A minibinder and its variants against a lipocalin-like protein from Bacteroidota

The target was a lipocalin-like domain-containing protein from Bacteroidota, or possibly one domain of it: MKLLKLIILSAVTLASCSGQPEAKKTSEQSINGTWKLVSAKVITKGDTLNTFPVENQEMIKEFNDTHFSFFKHDVNKGKGKGAIFDAGSGTYTLNGDKYEEHLQYCSFRDWENLKFSFTLKISNDTLVQRGIEKIDSLNVNHEIVETYVKLH

The starting binder was a 93-residue miniprotein: VVEFEARISPPDSPDDDDALVLRGSVDDLDAFIDRVVAEIAAAGGARLNLRQRPPGAPDFQPGAKLLVDMDDLDPEQLKRALRRVFTALRRPR

In silico complex, binder last:
Amino acid sequence: MKLLKLIILSAVTLASCSGQPEAKKTSEQSINGTWKLVSAKVITKGDTLNTFPVENQEMIKEFNDTHFSFFKHDVNKGKGKGAIFDAGSGTYTLNGDKYEEHLQYCSFRDWENLKFSFTLKISNDTLVQRGIEKIDSLNVNHEIVETYVKLH
Amino acid sequence: VVEFEARISPPDSPDDDDALVLRGSVDDLDAFIDRVVAEIAAAGGARLNLRQRPPGAPDFQPGAKLLVDMDDLDPEQLKRALRRVFTALRRPR
């Protein structure tokens, strides 16, 4: 029987690609993407000031694997008394819920090259950033709580 | 230096177009706050629009809006609250 023995061999070699199943699970821990600010608070000695939302303002925060950025603007194209545009960017690390950022670029130039440590918690499409901002040279010493929702 | 502006109007005003405008800076913040508190205390309350101008900004930027009723707090409580607000406004985010 000079049968079709060559036909059988190619079907077996296709099944061995399941060797790296764990490469995809990092997306469950990833903060990568764009997040829109929905509320912000500044807390000083137990007193709470709500600092966002503000009428006619929007802010987003973006992450890639190494860098964060934020952008805040008025929705009136910088016209009138409500004109604002603020931005910043830098590197970050995230280990568990411990978030550390190096603010390298900032519209508030006195904040450049400062480092901050926050707790960052994600639940579904909600991100909460909490921690102390302390800058003695600027008389800054307070706790912040910022809540974001993911933009898709 | 960061400059500050307080726009003070009656509590029931629809906007602050006719507000009393006080200005100060981070270098004289306490004196500026004392003046703001004095105006609000004399009126018994106010609608406040608090703004800031960081170095290099072309104009004052929006910051915080507050409704103050002096039946609810005393002048020293208001001074402490305003210090916290103006400190919070000096954030880039």

The site lay mostly on the target's strands, with contributions from helices and loops. It offered aromatic side chains such as F70, F108 and W111, aliphatic ones such as L49, I84 and V140, and charged ones including D47, K61, K72, D86, D110 and E133. All structures and binding effects described here were computed, and none was measured. Each variant was made from the best design so far, the incumbent, and compared with it.

The first mutation was P11L, in a binder loop. The starting design had no reliable placement on the target, so the proline had no assignable partners. The model suggested that P11L left affinity where it was. The leucine variant could not be placed either, and the starting design remained the incumbent.

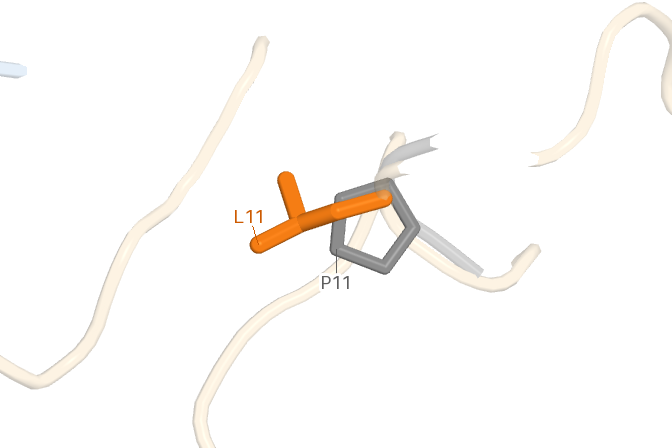
P11L is shown with the old binder laid onto the new pose, the old side chain in gray and the new in orange; target residues, blue in these close-ups, are here too distant to be drawn. The close-ups each come from a single predicted structure, whose polar contacts are dashed; a bond that most other predictions lack is treated as absent in the text.

E39Q replaced an acid of unknown contacts with its amide, in the binder's first helix. On the target, this was predicted to be a probable wash. Removing the charge left the binding geometry unresolved, and the mutation was dropped.

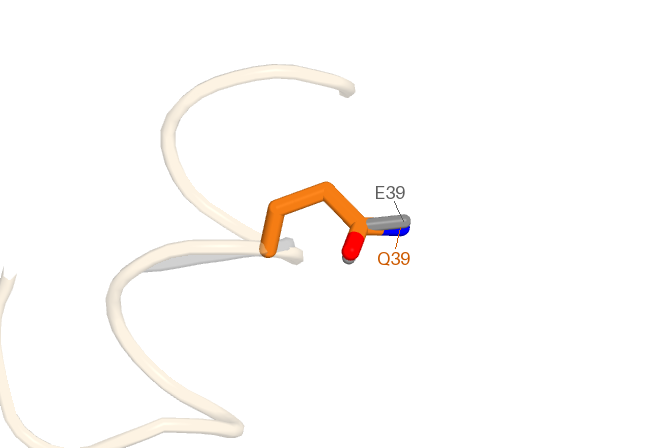
E39Q is shown with the old binder laid onto the new pose and no target residue near enough to draw.

R51Y put an aromatic ring on the binder's third strand, where the arginine had no established partner. What it did to predicted binding was essentially nothing. There was still no trustworthy interface to interpret, and R51 stayed.

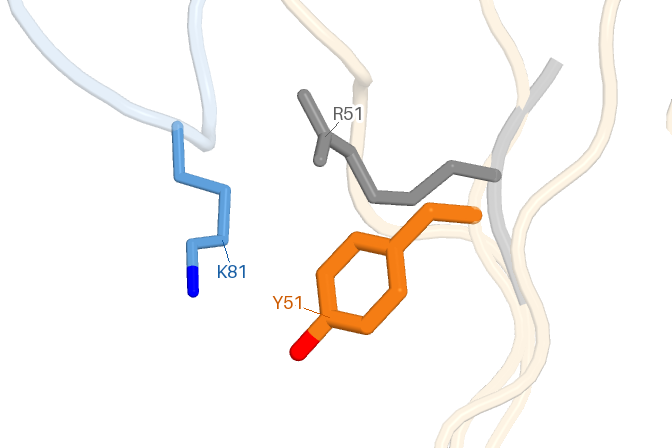
R51Y is shown with target residue K81.

R7Y made the same exchange on the binder's first strand, again at a residue whose contacts were undefined. Modelled affinity stayed about level with the incumbent's. The binder's orientation remained uncertain, and the tyrosine was not kept.

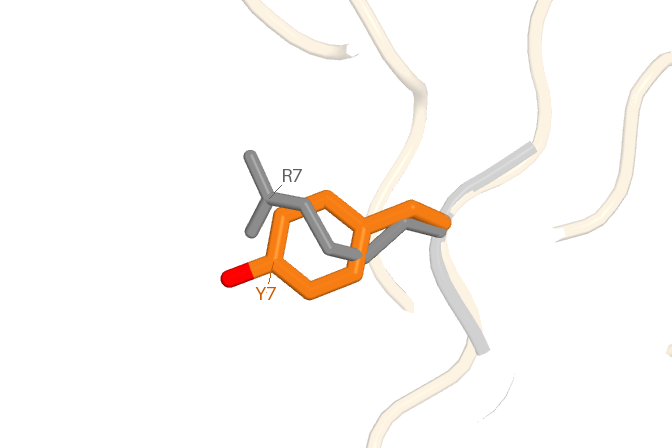
R7Y is shown with the old binder superposed on the new pose, without any target residue in drawing range.

V2I added one carbon to a side chain near the beginning of that strand, with no known target neighbors. The computed result was a probable wash. This conservative change did not settle the binder on the target, and the incumbent stood.

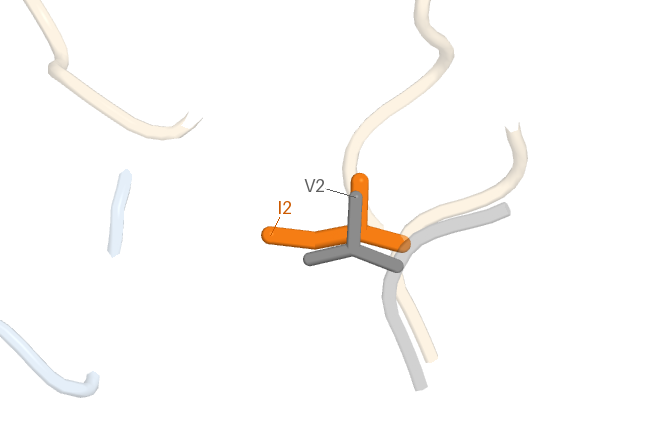
V2I is shown in close-up, with no target residue close enough to appear.

P62D exchanged a binder loop proline, whose partners could not be assigned, for a more flexible, negatively charged residue. Relative to the incumbent, it made essentially no difference to predicted binding. The complex was as poorly defined as before, and P62 was retained.

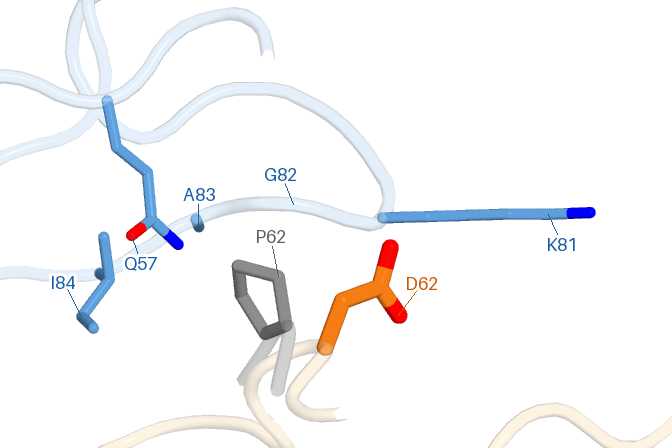
P62D is shown with target residues Q57, K81, G82, A83 and I84.

R91M removed the charge from a long side chain in the binder's C-terminal loop, where contacts were likewise unresolved. The model suggested that it left affinity lower than before. With neither design reliably docked, no particular interaction could be blamed, and the arginine stayed.

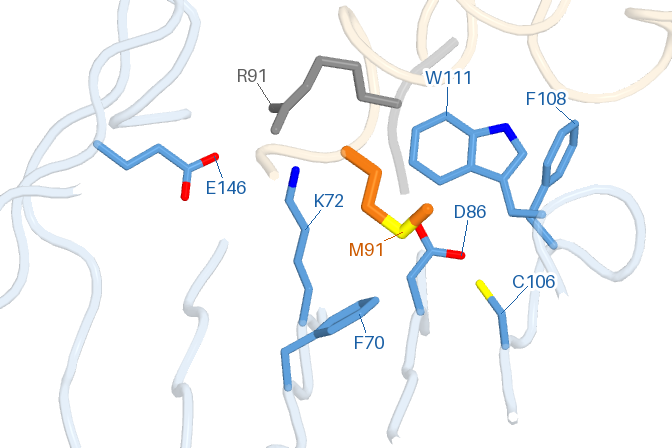
R91M is shown among target residues including F70, F108, W111 and E146.

R90L replaced the neighboring arginine, at the end of the binder's second helix and also without defined partners. The prediction was a probable improvement. The binder now took up a credible position, with L90 lying against target V140 and making a backbone hydrogen bond to target W111. A compact hydrocarbon side chain presumably suited this nonpolar patch better than a guanidinium group, which is costly to remove from water. A backbone bond does not itself require leucine, so it may have followed from better seating. The R90L variant became the incumbent.

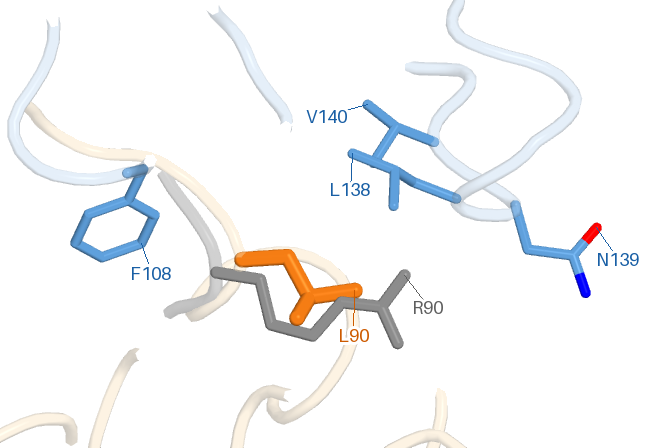
R90L is shown with target residues F108, L138, N139 and V140.

P62D was then made on this background, where the proline rested against target G82 and I84. Its effect was to reduce predicted binding, and the binder lost its defined placement. The proline ring probably supplied both a nonpolar surface and a restrained loop, neither of which aspartate would provide. That would also fit its earlier neutrality, when there had been no settled interface to disrupt. The incumbent kept P62.

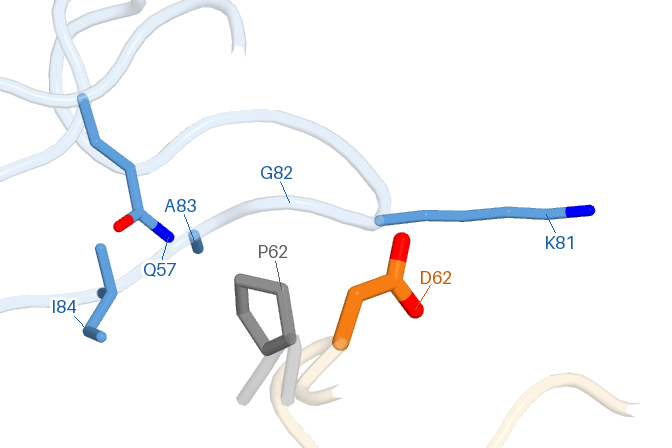
P62D is shown beside target Q57 and the stretch from K81 to I84.

R84L altered a residue in the binder's second helix that touched target T44 and D47 and formed a salt bridge with the latter. The model suggested that affinity ended up higher than before. The leucine gave up the salt bridge but stayed against D47 and met target L49. An exposed ion pair often contributes little once desolvation is paid for, and leucine-to-leucine packing was probably worth more here. R84L was carried forward with R90L.

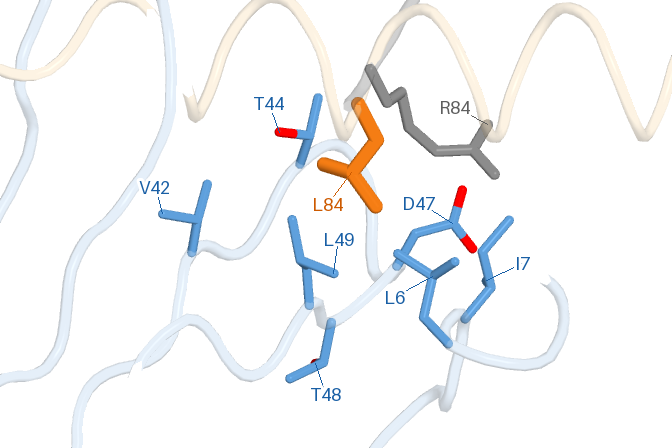
R84L is shown with target residues including V42, T44, D47, T48 and L49.

P92M changed a proline in the binder's C-terminal loop that nestled among target F70, C106, F108 and W111. The computed verdict was a probable impairment, and a large one. The variant could no longer be positioned with any certainty. Since methionine is also hydrophobic, the likely requirement was for proline's shape and stiffness: its ring stacks well on aromatic faces, and its constrained backbone may have aligned the neighboring residues. The mutation was rejected.

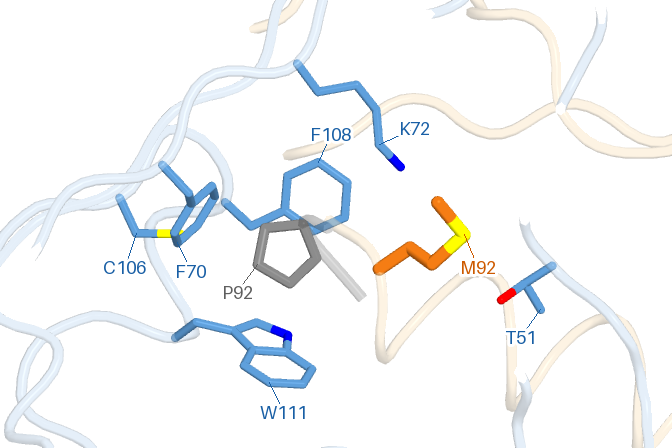
P92M is shown with the variant laid onto the earlier design's pose, among target T51, F70, K72, C106, F108 and W111.

R83T shortened a side chain in the binder's second helix that made no persistent contact with the target. What it did to modelled binding was reduce it. The threonine found no lasting partner either, so the contacts did not explain the loss. A beta-branched residue may have destabilized the helix, or the positive charge may have mattered at longer range. R83 stayed.

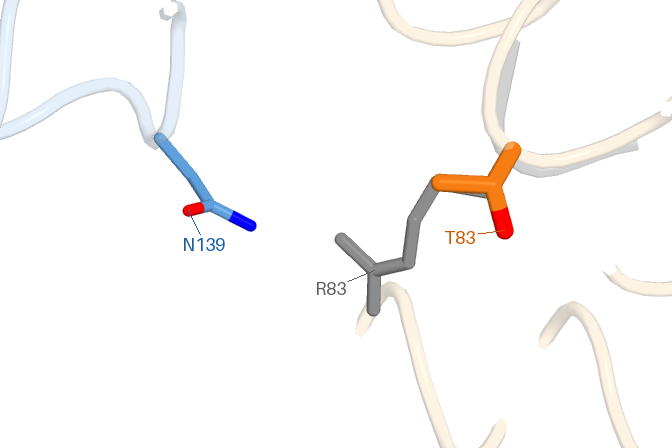
R83T is shown with target residue N139.

Q52F placed an aromatic ring on the binder's third strand, where the glutamine leaned on target F108. The model put affinity below the incumbent's. The phenylalanine still met F108 and gained no other partner, which left the cause unclear. Its rigid bulk may have fitted less comfortably than the flexible amide, and the mutation was discarded.

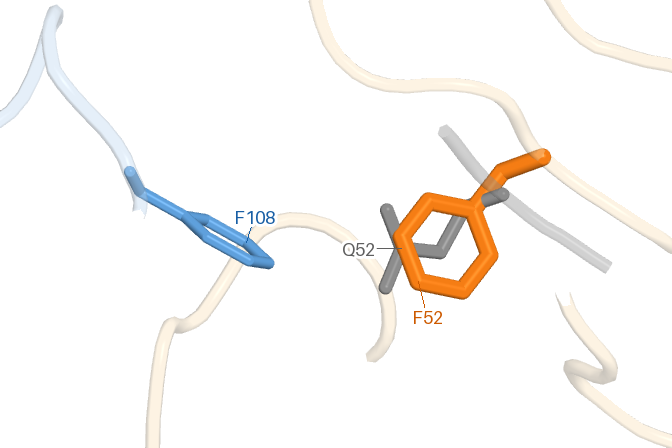
Q52F is shown with target residue F108.

Q61R lengthened a binder loop residue that only grazed target D86 and F108, and gave it a positive charge. On the target, the prediction was a probable improvement by a wide margin. The arginine formed a salt bridge with D86 and packed against F108, while elsewhere binder V26 gained a backbone hydrogen bond to target N139. Arginine seemed suited to both neighbors, with the reach and charge for the carboxylate and a broad surface to lay against the ring. Q61R joined the two leucines in the incumbent.

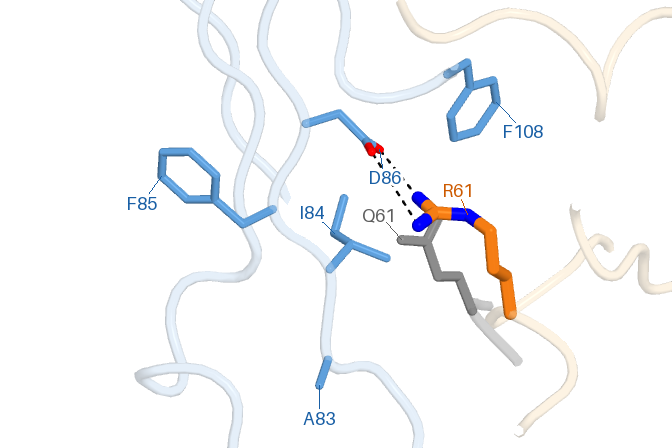
Q61R is shown with target residues A83, I84, F85, D86 and F108.

S25T added a methyl group on the binder's second strand, where the serine had no regular target partner. It did essentially nothing to predicted binding. The threonine was no more engaged than the serine had been. Contacts appeared elsewhere, between binder L66 and target L6 and between binder A81 and target L4, but brought no evident benefit, and the incumbent was unchanged.

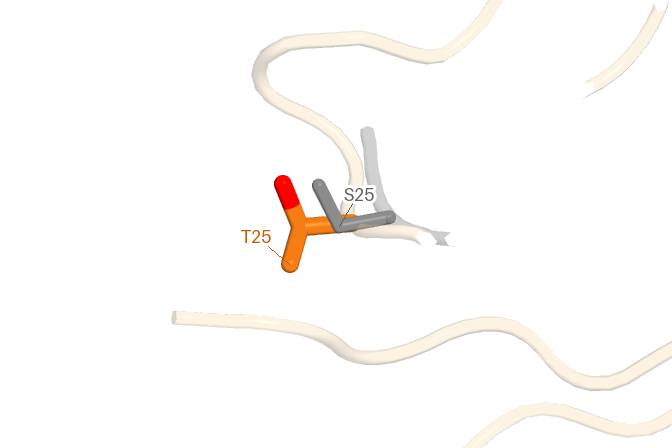
S25T is shown with no target residue near enough to include.

P54R replaced a binder loop proline that had no sustained contact with the target. The model suggested that it raised affinity. The arginine reached target F108 and formed a salt bridge with target D110, probably profiting from the same pairing of ring and acid as binder R61. Unlike binder P62 and P92, this proline had no packing on the target to lose. The mutation was carried forward.

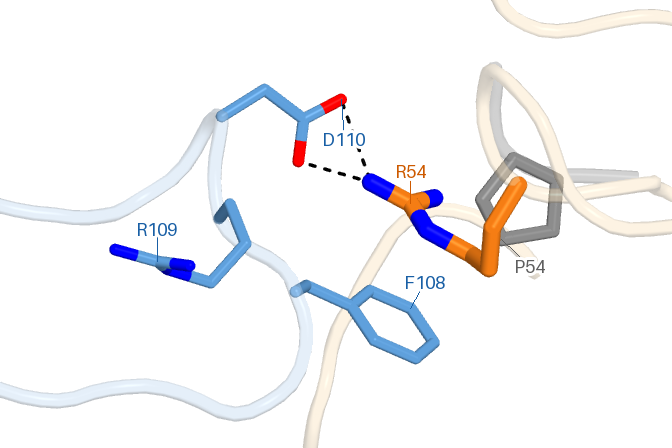
P54R is shown with target residues F108, R109 and D110.

A88R enlarged a residue in the binder's second helix that lightly brushed target V42, L49, T51 and H142. The predicted effect was a probable impairment. The arginine pressed against L49 and T51 without finding a salt bridge. Binder P62 picked up target K81, but binder L84, V85 and L90 lost their respective contacts with target V42, L49 and L138. The longer side chain had probably wedged the helix away from the surface, and the alanine was kept.

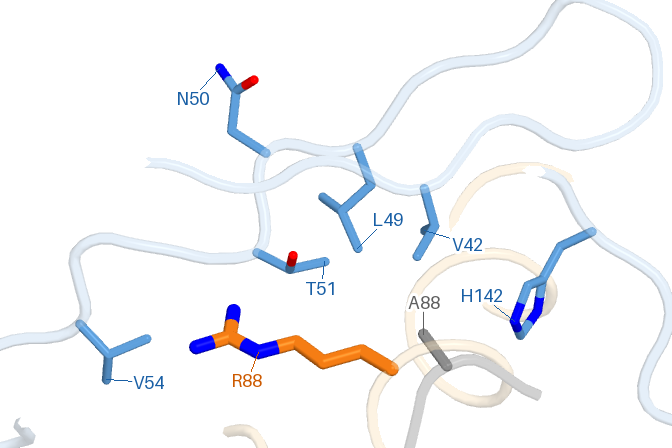
A88R is shown with target residues V42, L49, N50, T51, V54 and H142.

The best design overall carried P54R, Q61R, R84L and R90L. It had a confidently modelled interface and was predicted to bind far better than the start.

Its sequence was: VVEFEARISPPDSPDDDDALVLRGSVDDLDAFIDRVVAEIAAAGGARLNLRQRRPGAPDFRPGAKLLVDMDDLDPEQLKRALRLVFTALLRPR

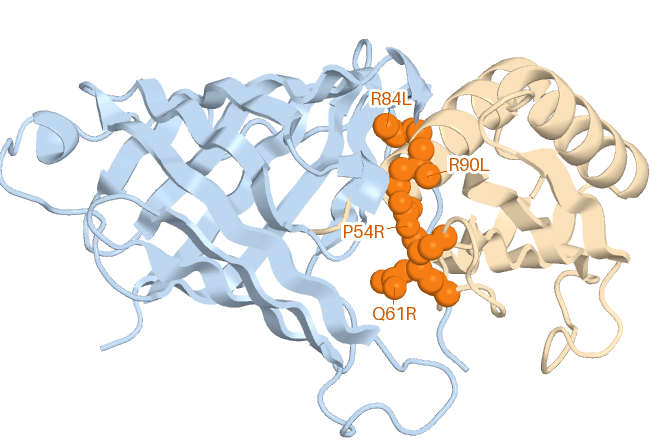
The whole final complex is shown with the target in pale blue, the binder in pale orange and the side chains that differ from the start as orange spheres.

The predictions favored a binder whose second helix presented nonpolar side chains to the target. Binder L84 lay across target V42, T44 and D47 to L49, with binder V85 also on L49, while binder L90 covered target L138 and V140 and made its backbone bond to W111. Position 88 did better with a small alanine than with arginine. Target D47 still had an ionic partner in binder R80, and the backbone bond between binder V26 and target N139 added an anchor outside the helix.

In the C-terminal loop, they favored a proline at 92, seated among target F70, C106, F108 and W111, with arginine before it. Binder R91 lay against target W111, H142 and I144 and paired with E133 and E146, which in hindsight may explain why methionine fared worse there. Binder R93 touched target M59 and F70 and paired with E101, although it sat near the like charge of K61 and was never varied. In the other main contact loop, the preference was for arginines at 54 and 61, each touching target F108 and reaching its own aspartate, with proline at 62 against target G82 and I84.

The changes to avoid, on these predictions, were replacing the prolines that packed on the target, removing the charge at binder 91, adding bulk at 52 or 88, and putting threonine into the helix at 83. At the interface, arginine was favored where it could reach an acid while lying against an aromatic ring, and leucine where the helix faced the target's aliphatic side chains.